# Nanobody design against an Ottowia TssQ family lipoprotein

The target was a TssQ family T6SS-associated lipoprotein from Ottowia.

Target sequence: MYAEGLRLYRAGRYDEAIARFAAVQAPTALRVQALKHTAFSYCVTNRLPSCQRAFQDALALAPGFRLSKAERGHPVWGPVFDKALLQSQPARRRR

Starting nanobody, numbered sequentially along the chain: EVQLVESGGGLVQAGGSLRLSCVASGITKSLKNAAWYRQPPGNERDWVATISLSRIYYADSVKGRFTVSRDNAKNTLYLQMNSLEPEDTATYYCWDFTLEIWGQGTLVTVSS

All structures and binding changes were computed, and none was checked by experiment.

## CDR3 and the neighboring loops

Trial 1 made L99I and E100L in the starting design, and predicted binding was greatly reduced. In the binder's CDR3, L99 had only brushed target R10, whereas E100 had formed a salt bridge with R10 and a hydrogen bond with target H37. The variant could not be placed reliably. Leucine can make neither bond, a plausible cause, though the changes were not separated.

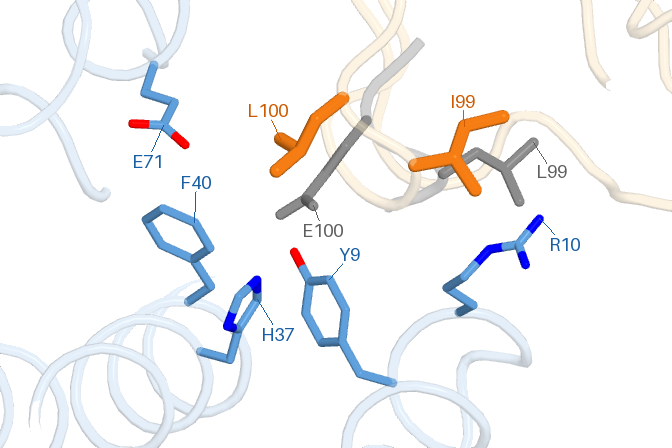
L99I and E100L near target R10, H37 and E71, with old side chains gray, new ones orange and target residues blue. Here and below, any dashes link polar atoms that lie close in one sampled model; the text counts only contacts that most of the models share.

Trial 2 combined N33E, R55P and F97D and was strongly disfavored by the calculation. In the parent, binder N33 and R55 hydrogen-bonded to target H74 and N46, respectively, while binder F97 lay against target G73, H74 and W77. No dependable pose emerged. Burying a charged aspartate against those rings would probably be costly, but any of the changes could have contributed.

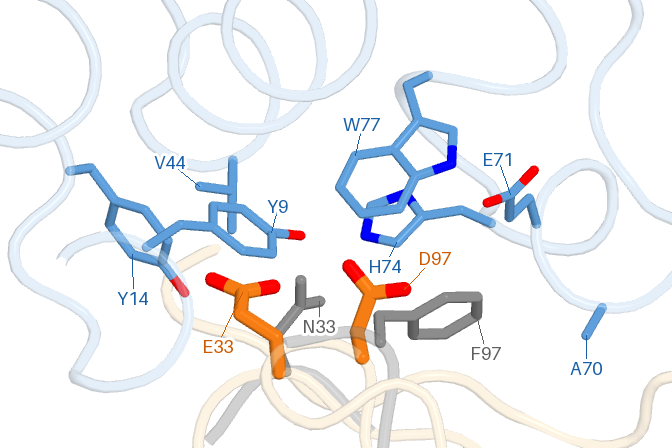
F97D and N33E laid onto the parent's pose, near target V44, H74 and W77.

Trial 3, N33Y with E100D, underperformed badly in silico. Tyrosine added bulk where the binder's N33 had met target V44 and H74, and aspartate shortened the side chain that had reached target R10 and H37. Crowding and lost reach were both possible, but the complex was too uncertain to show either.

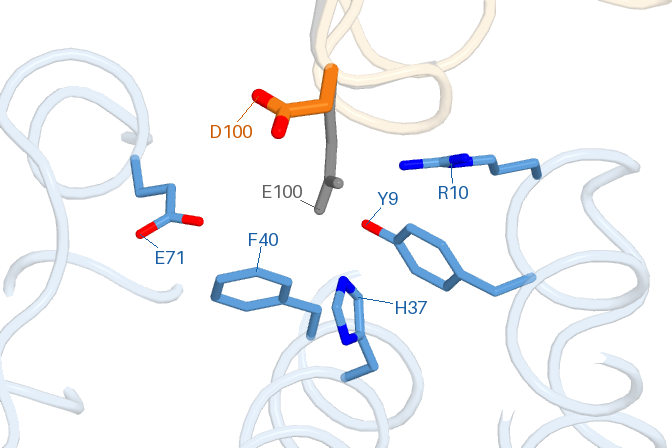
E100D laid onto the parent's pose, near target R10, H37 and E71.

In trial 4, N33F and T98E were predicted to be severely damaging. Phenylalanine could not reproduce the hydrogen bond to target H74. Glutamate put a longer, charged group where binder T98 had rested on target R10 and bonded to target Y14. With no reliable placement, nothing showed that the new acid could pair with R10.

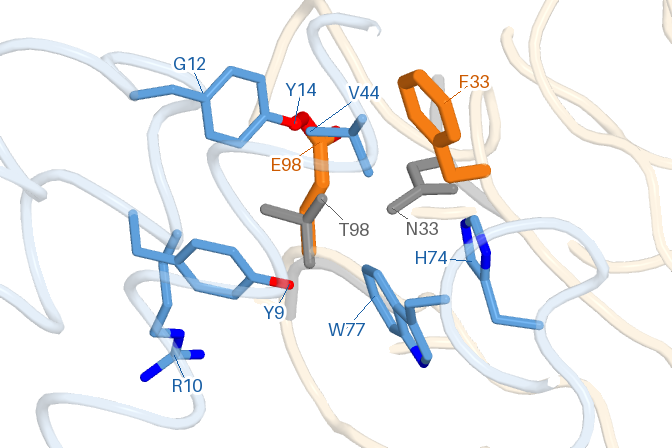
T98E and N33F near target R10, Y14, V44 and H74.

Trial 5 introduced S52N and F97I, leaving the design far less likely to bind, by the model. Binder S52 had only grazed target V44 and H74, so suspicion fell more on replacing the flat ring at binder position 97 with a branched chain. The new contacts could not be established.

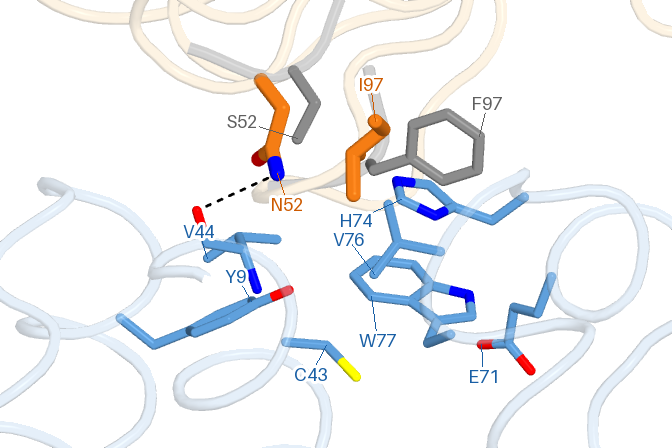
F97I and S52N near target V44, H74 and W77.

Y57F, F97T and T98I, in trial 6, reduced predicted binding. Binder position 57 retained a ring of the kind that had covered target P75 and V76, but 97 lost its ring and 98 lost the hydroxyl available to target Y14. The pose was again uncertain.

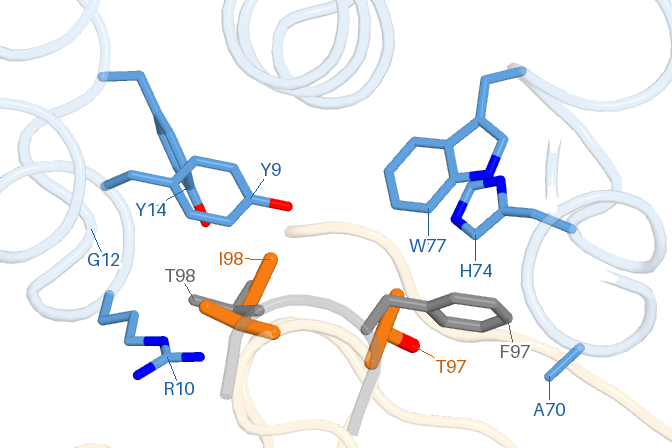
F97T and T98I near target R10, Y14, H74 and W77.

Trial 7 made F97L alone, and the calculation strongly disfavored it. Leucine preserved hydrophobicity, yet the binder no longer had a well-defined position. This isolated change suggested that the surface formed by target G73, H74 and W77 needed phenylalanine's particular size and flat shape.

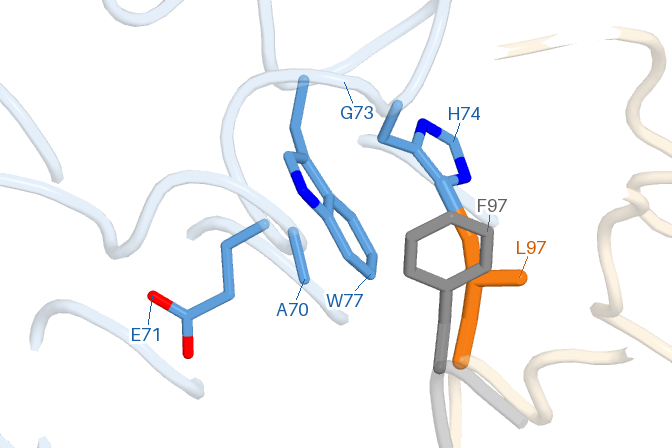
F97L beside target G73, H74 and W77.

Trial 8 made L99W alone and improved predicted binding, so it became the parent. Tryptophan packed against target R10, which leucine had scarcely reached, and a broad aromatic face generally suits arginine. Binder E100 switched its salt bridge from target R10 to K36, and binder F97 gained contact with target E71. The gains apparently outweighed the loss of hydrogen bonds from the binder's F97 backbone to target Y9 and from its T98 to target Y14.

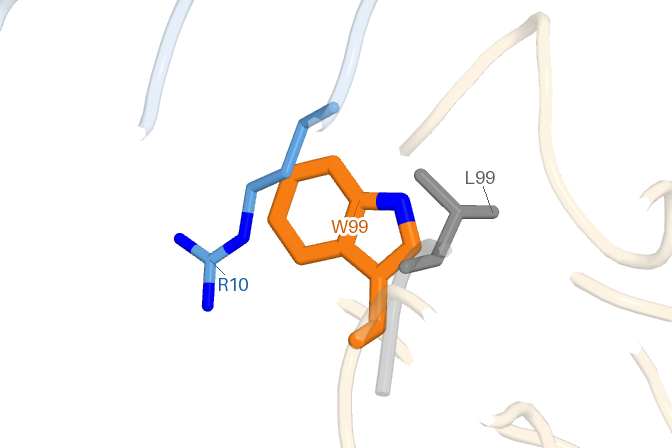
L99W beside target R10.

## CDR1, CDR2 and the surface around target V44 and P75

Trial 9 added L53Y and W95M and underperformed the new parent in silico. Binder Y53 traded leucine's contact with target V44 for packing and a hydrogen bond at target Y14. Binder M95 hardly reached target A70, which tryptophan had covered. The binder also lost F97's contact with target E71 and E100's bond to target H37. These losses may have outweighed anything the tyrosine offered.

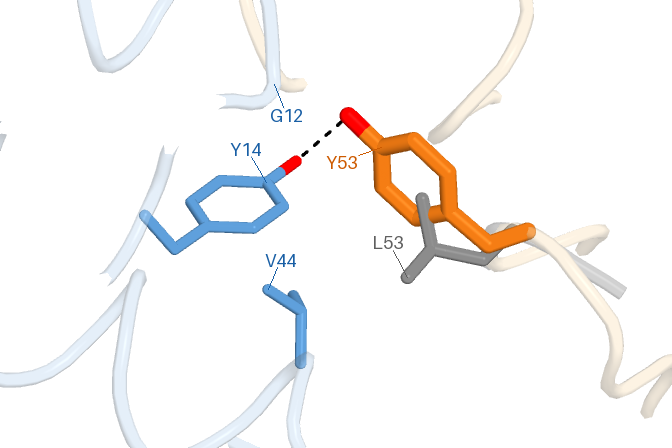
L53Y near target G12, Y14 and V44.

With T50L, S52H and W99K in trial 10, predicted binding fell sharply. Binder L50 touched target H74 as well as P75, and binder H52 replaced serine's hydrogen bond to H74 with packing on target V44, H74 and V76. Binder K99 still lay against target R10 and bonded to its backbone. However, the pose shifted, and binder L53, Y57 and F97 lost contact with target V44, V76 and E71, respectively. The larger CDR2 side chains may have displaced the binder.

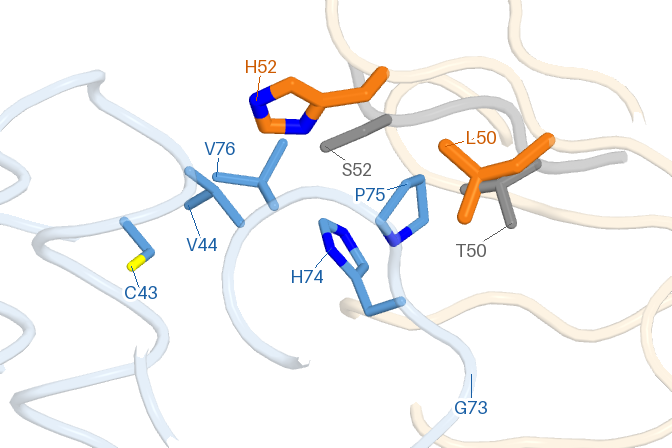
S52H and T50L near target V44, H74, P75 and V76.

Trial 11 brought K32R, N33V and Y57F, a set predicted to be advantageous and carried forward. Binder position 32 had no lasting contact before or after. Binder V33 gave up the hydrogen bond to target H74 for glancing contacts with target Y14, V44, H74 and W77. Binder F57 covered target P75 and V76 as tyrosine had, suggesting that the hydroxyl was dispensable. The contacts did not explain the gain.

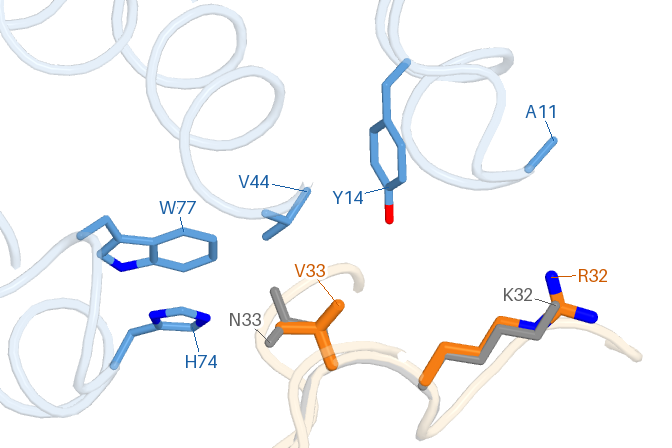
N33V and K32R with target Y14, V44, H74 and W77.

Trial 12 paired S52L with F97Y and was much less likely to bind, by the model. Binder L52 exchanged a hydrogen bond to target H74 for packing on target V44, H74 and V76. Binder Y97 kept target H74 and W77 but lost E71 and G73. Despite added CDR2 packing on target Y14 and N46, the binder lost Y37's bond to the target A70 backbone and the salt bridges from its E44 and E100 to target K69 and K36. The extra hydroxyl at 97 may have unsettled the fit.

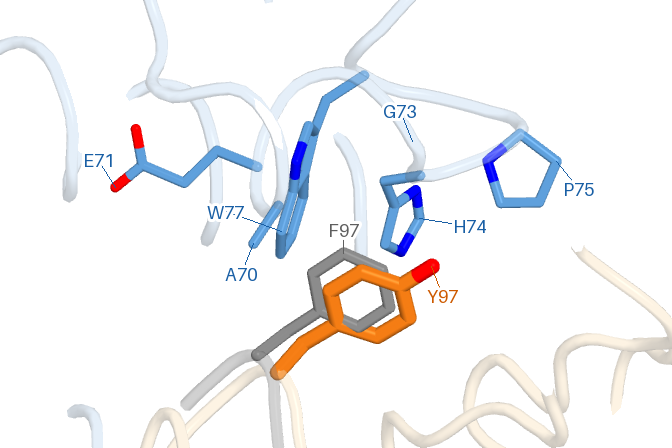
F97Y near target E71, G73, H74 and W77.

Trial 13, comprising V33N, S52L and L53N, outperformed the parent in silico and replaced it. Binder N33 regained its bond to target H74, and binder L52 packed against target V44 as position 53 largely withdrew from it. Binder F97 lost contact with target G73. S52L was thus compatible with a gain, which pointed toward F97Y as the problem in trial 12, although the neighboring residues differed.

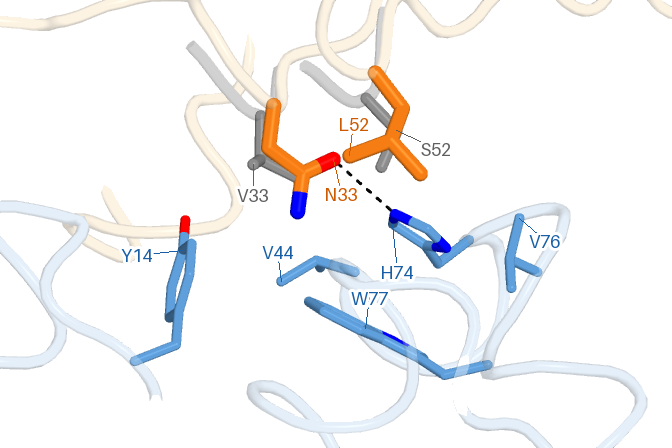
V33N and S52L near target V44, H74 and V76.

In trial 14, K29M and T50I were heavily disfavored by the calculation. Neither residue at binder position 29 held a target contact, and binder I50 still rested on target P75. Around it, however, binder W47 left P75, binder N33 lost its bond to target H74, and binder L52 moved from target V44 to H74. Together with trial 10, this suggested little spare room at position 50.

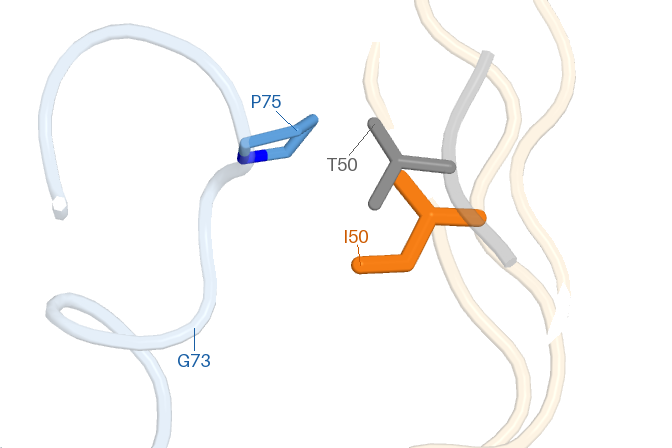
T50I beside target G73 and P75.

Trial 15, the reversion R32K, left predicted binding essentially unchanged, and the parent kept R32. Neither side chain engaged the target consistently, making K32R an unlikely source of the gain in trial 11.

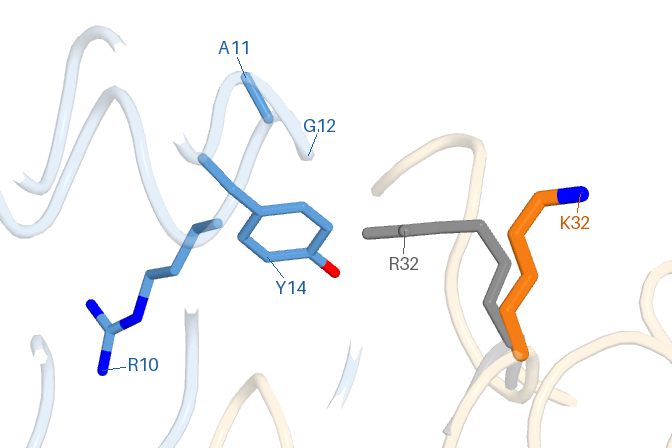
R32K with target R10, A11, G12 and Y14.

## Polar contacts around target Y9, Y14 and H37

Trial 16 made N53Y and T98N, which were favored by the calculation and entered the parent. Binder Y53 replaced a faint contact at target V44 with packing and a hydrogen bond at target Y14. Binder N98 kept threonine's packing on target Y9 and R10 while adding bonds to the Y9 backbone and to Y14. The binder's F97 backbone bonded to Y9 again, although its E100 lost the salt bridge to target K36. The richer hydrogen bonding probably helped, but neither change was isolated. Tyrosine's presence here also made W95M the likelier liability in trial 9.

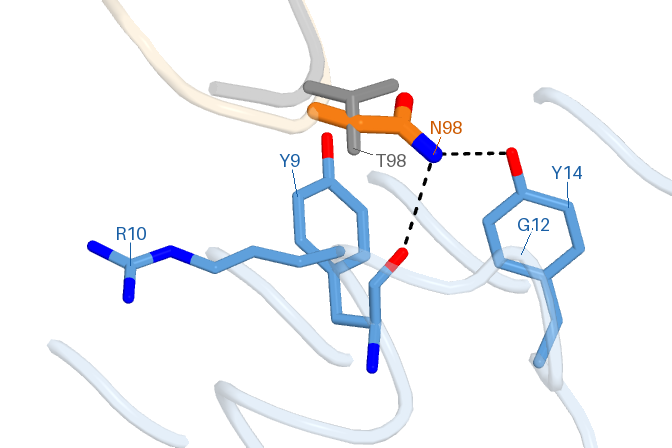
T98N near target Y9, R10 and Y14.

N98H and E100D, in trial 17, were predicted to be damaging. Binder H98 retained the packing and the bond to target Y14, and its backbone bonded to target R10, but the bond to the target Y9 backbone disappeared. Binder D100 lost both packing and hydrogen bonding at target H37 while remaining near the negative target E71. The shorter acid seemed to keep the repulsion without the compensating contact.

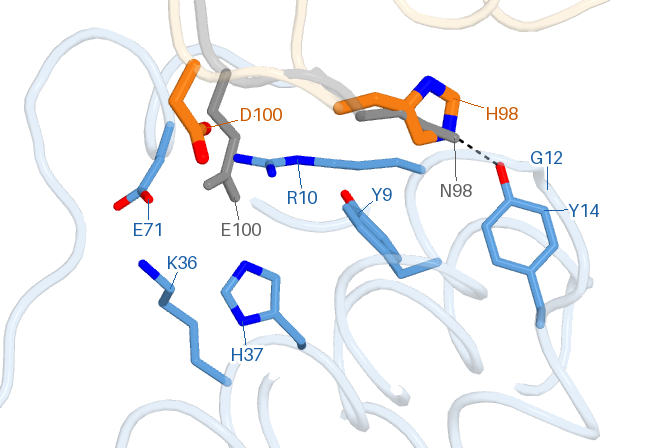
N98H and E100D near target Y9, Y14, H37 and E71.

Trial 18 combined F97Y, N98S and E100R and underperformed by a wide margin in silico. Binder Y97 still met target H74 and W77 but lost its backbone bond to target Y9. Binder S98 replaced asparagine's contacts with only a backbone bond to target R10. Binder R100 formed a salt bridge with target E71, but left target H37 and sat near the positive target K36. Binder Y37 also stopped packing on target A70. Any benefit from the new ion pair was apparently overwhelmed.

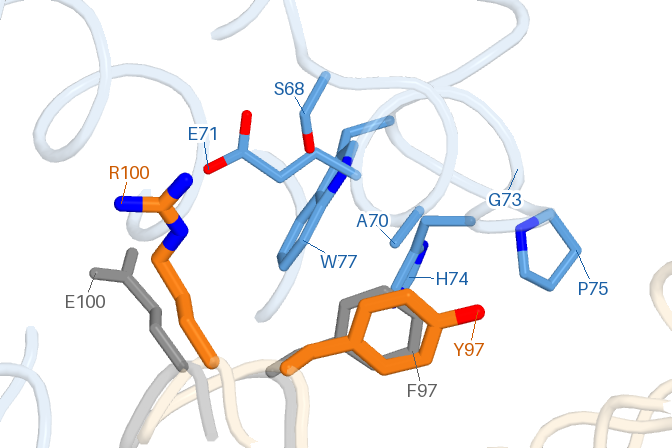
F97Y and E100R near target A70, E71, H74 and W77.

Trial 19 introduced N33S and E100K, and predicted binding was greatly reduced. Serine shortened the binder side chain that had bonded to target H74, while lysine reversed the charge facing target H37. No trustworthy pose was obtained. Since valine at binder position 33 had been accepted without that bond, E100K was the likelier cause.

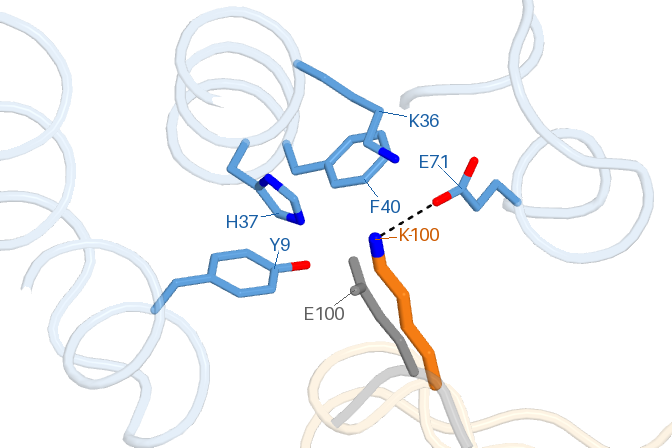
E100K near target K36, H37 and E71.

## The interface as a whole

The best design came from trial 16 and was far more likely to bind than the start, by the model, with a confidently predicted interface. It carried K32R, S52L, L53Y, Y57F, T98N and L99W.

Final sequence: EVQLVESGGGLVQAGGSLRLSCVASGITKSLRNAAWYRQPPGNERDWVATILYSRIFYADSVKGRFTVSRDNAKNTLYLQMNSLEPEDTATYYCWDFNWEIWGQGTLVTVSS

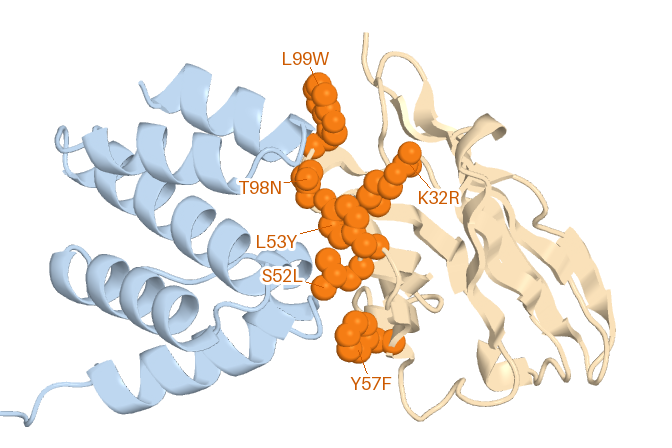
The final complex, with the target pale blue, the binder pale orange and side chains that differ from the start as orange spheres.

The clearest predicted preferences, each backed by a single change, lay in CDR3: phenylalanine at binder position 97 against target H74 and W77, and tryptophan at 99 against target R10. Evidence from combined changes favored asparagine at 98, bonding to target Y9 and Y14, and glutamate at 100, long enough to reach target H37.

In the binder's CDR2, the predictions favored a small threonine at 50 beside target P75, leucine at 52 on target V44, tyrosine at 53 on target Y14, and an aromatic ring at 57 over target P75 and V76. Binder position 33 accepted asparagine or valine, and 32 either lysine or arginine. The favored designs also kept binder Y37, W95 and W102 around target A70, binder W47 by target P75, and binder E44 opposite target K69.

The predictions argued against replacing binder F97, even with leucine or tyrosine. Less certainly, because these changes never came alone, they disfavored enlarging T50, trimming W95, placing a ring or an acid at 33, and shortening E100 or removing or reversing its charge.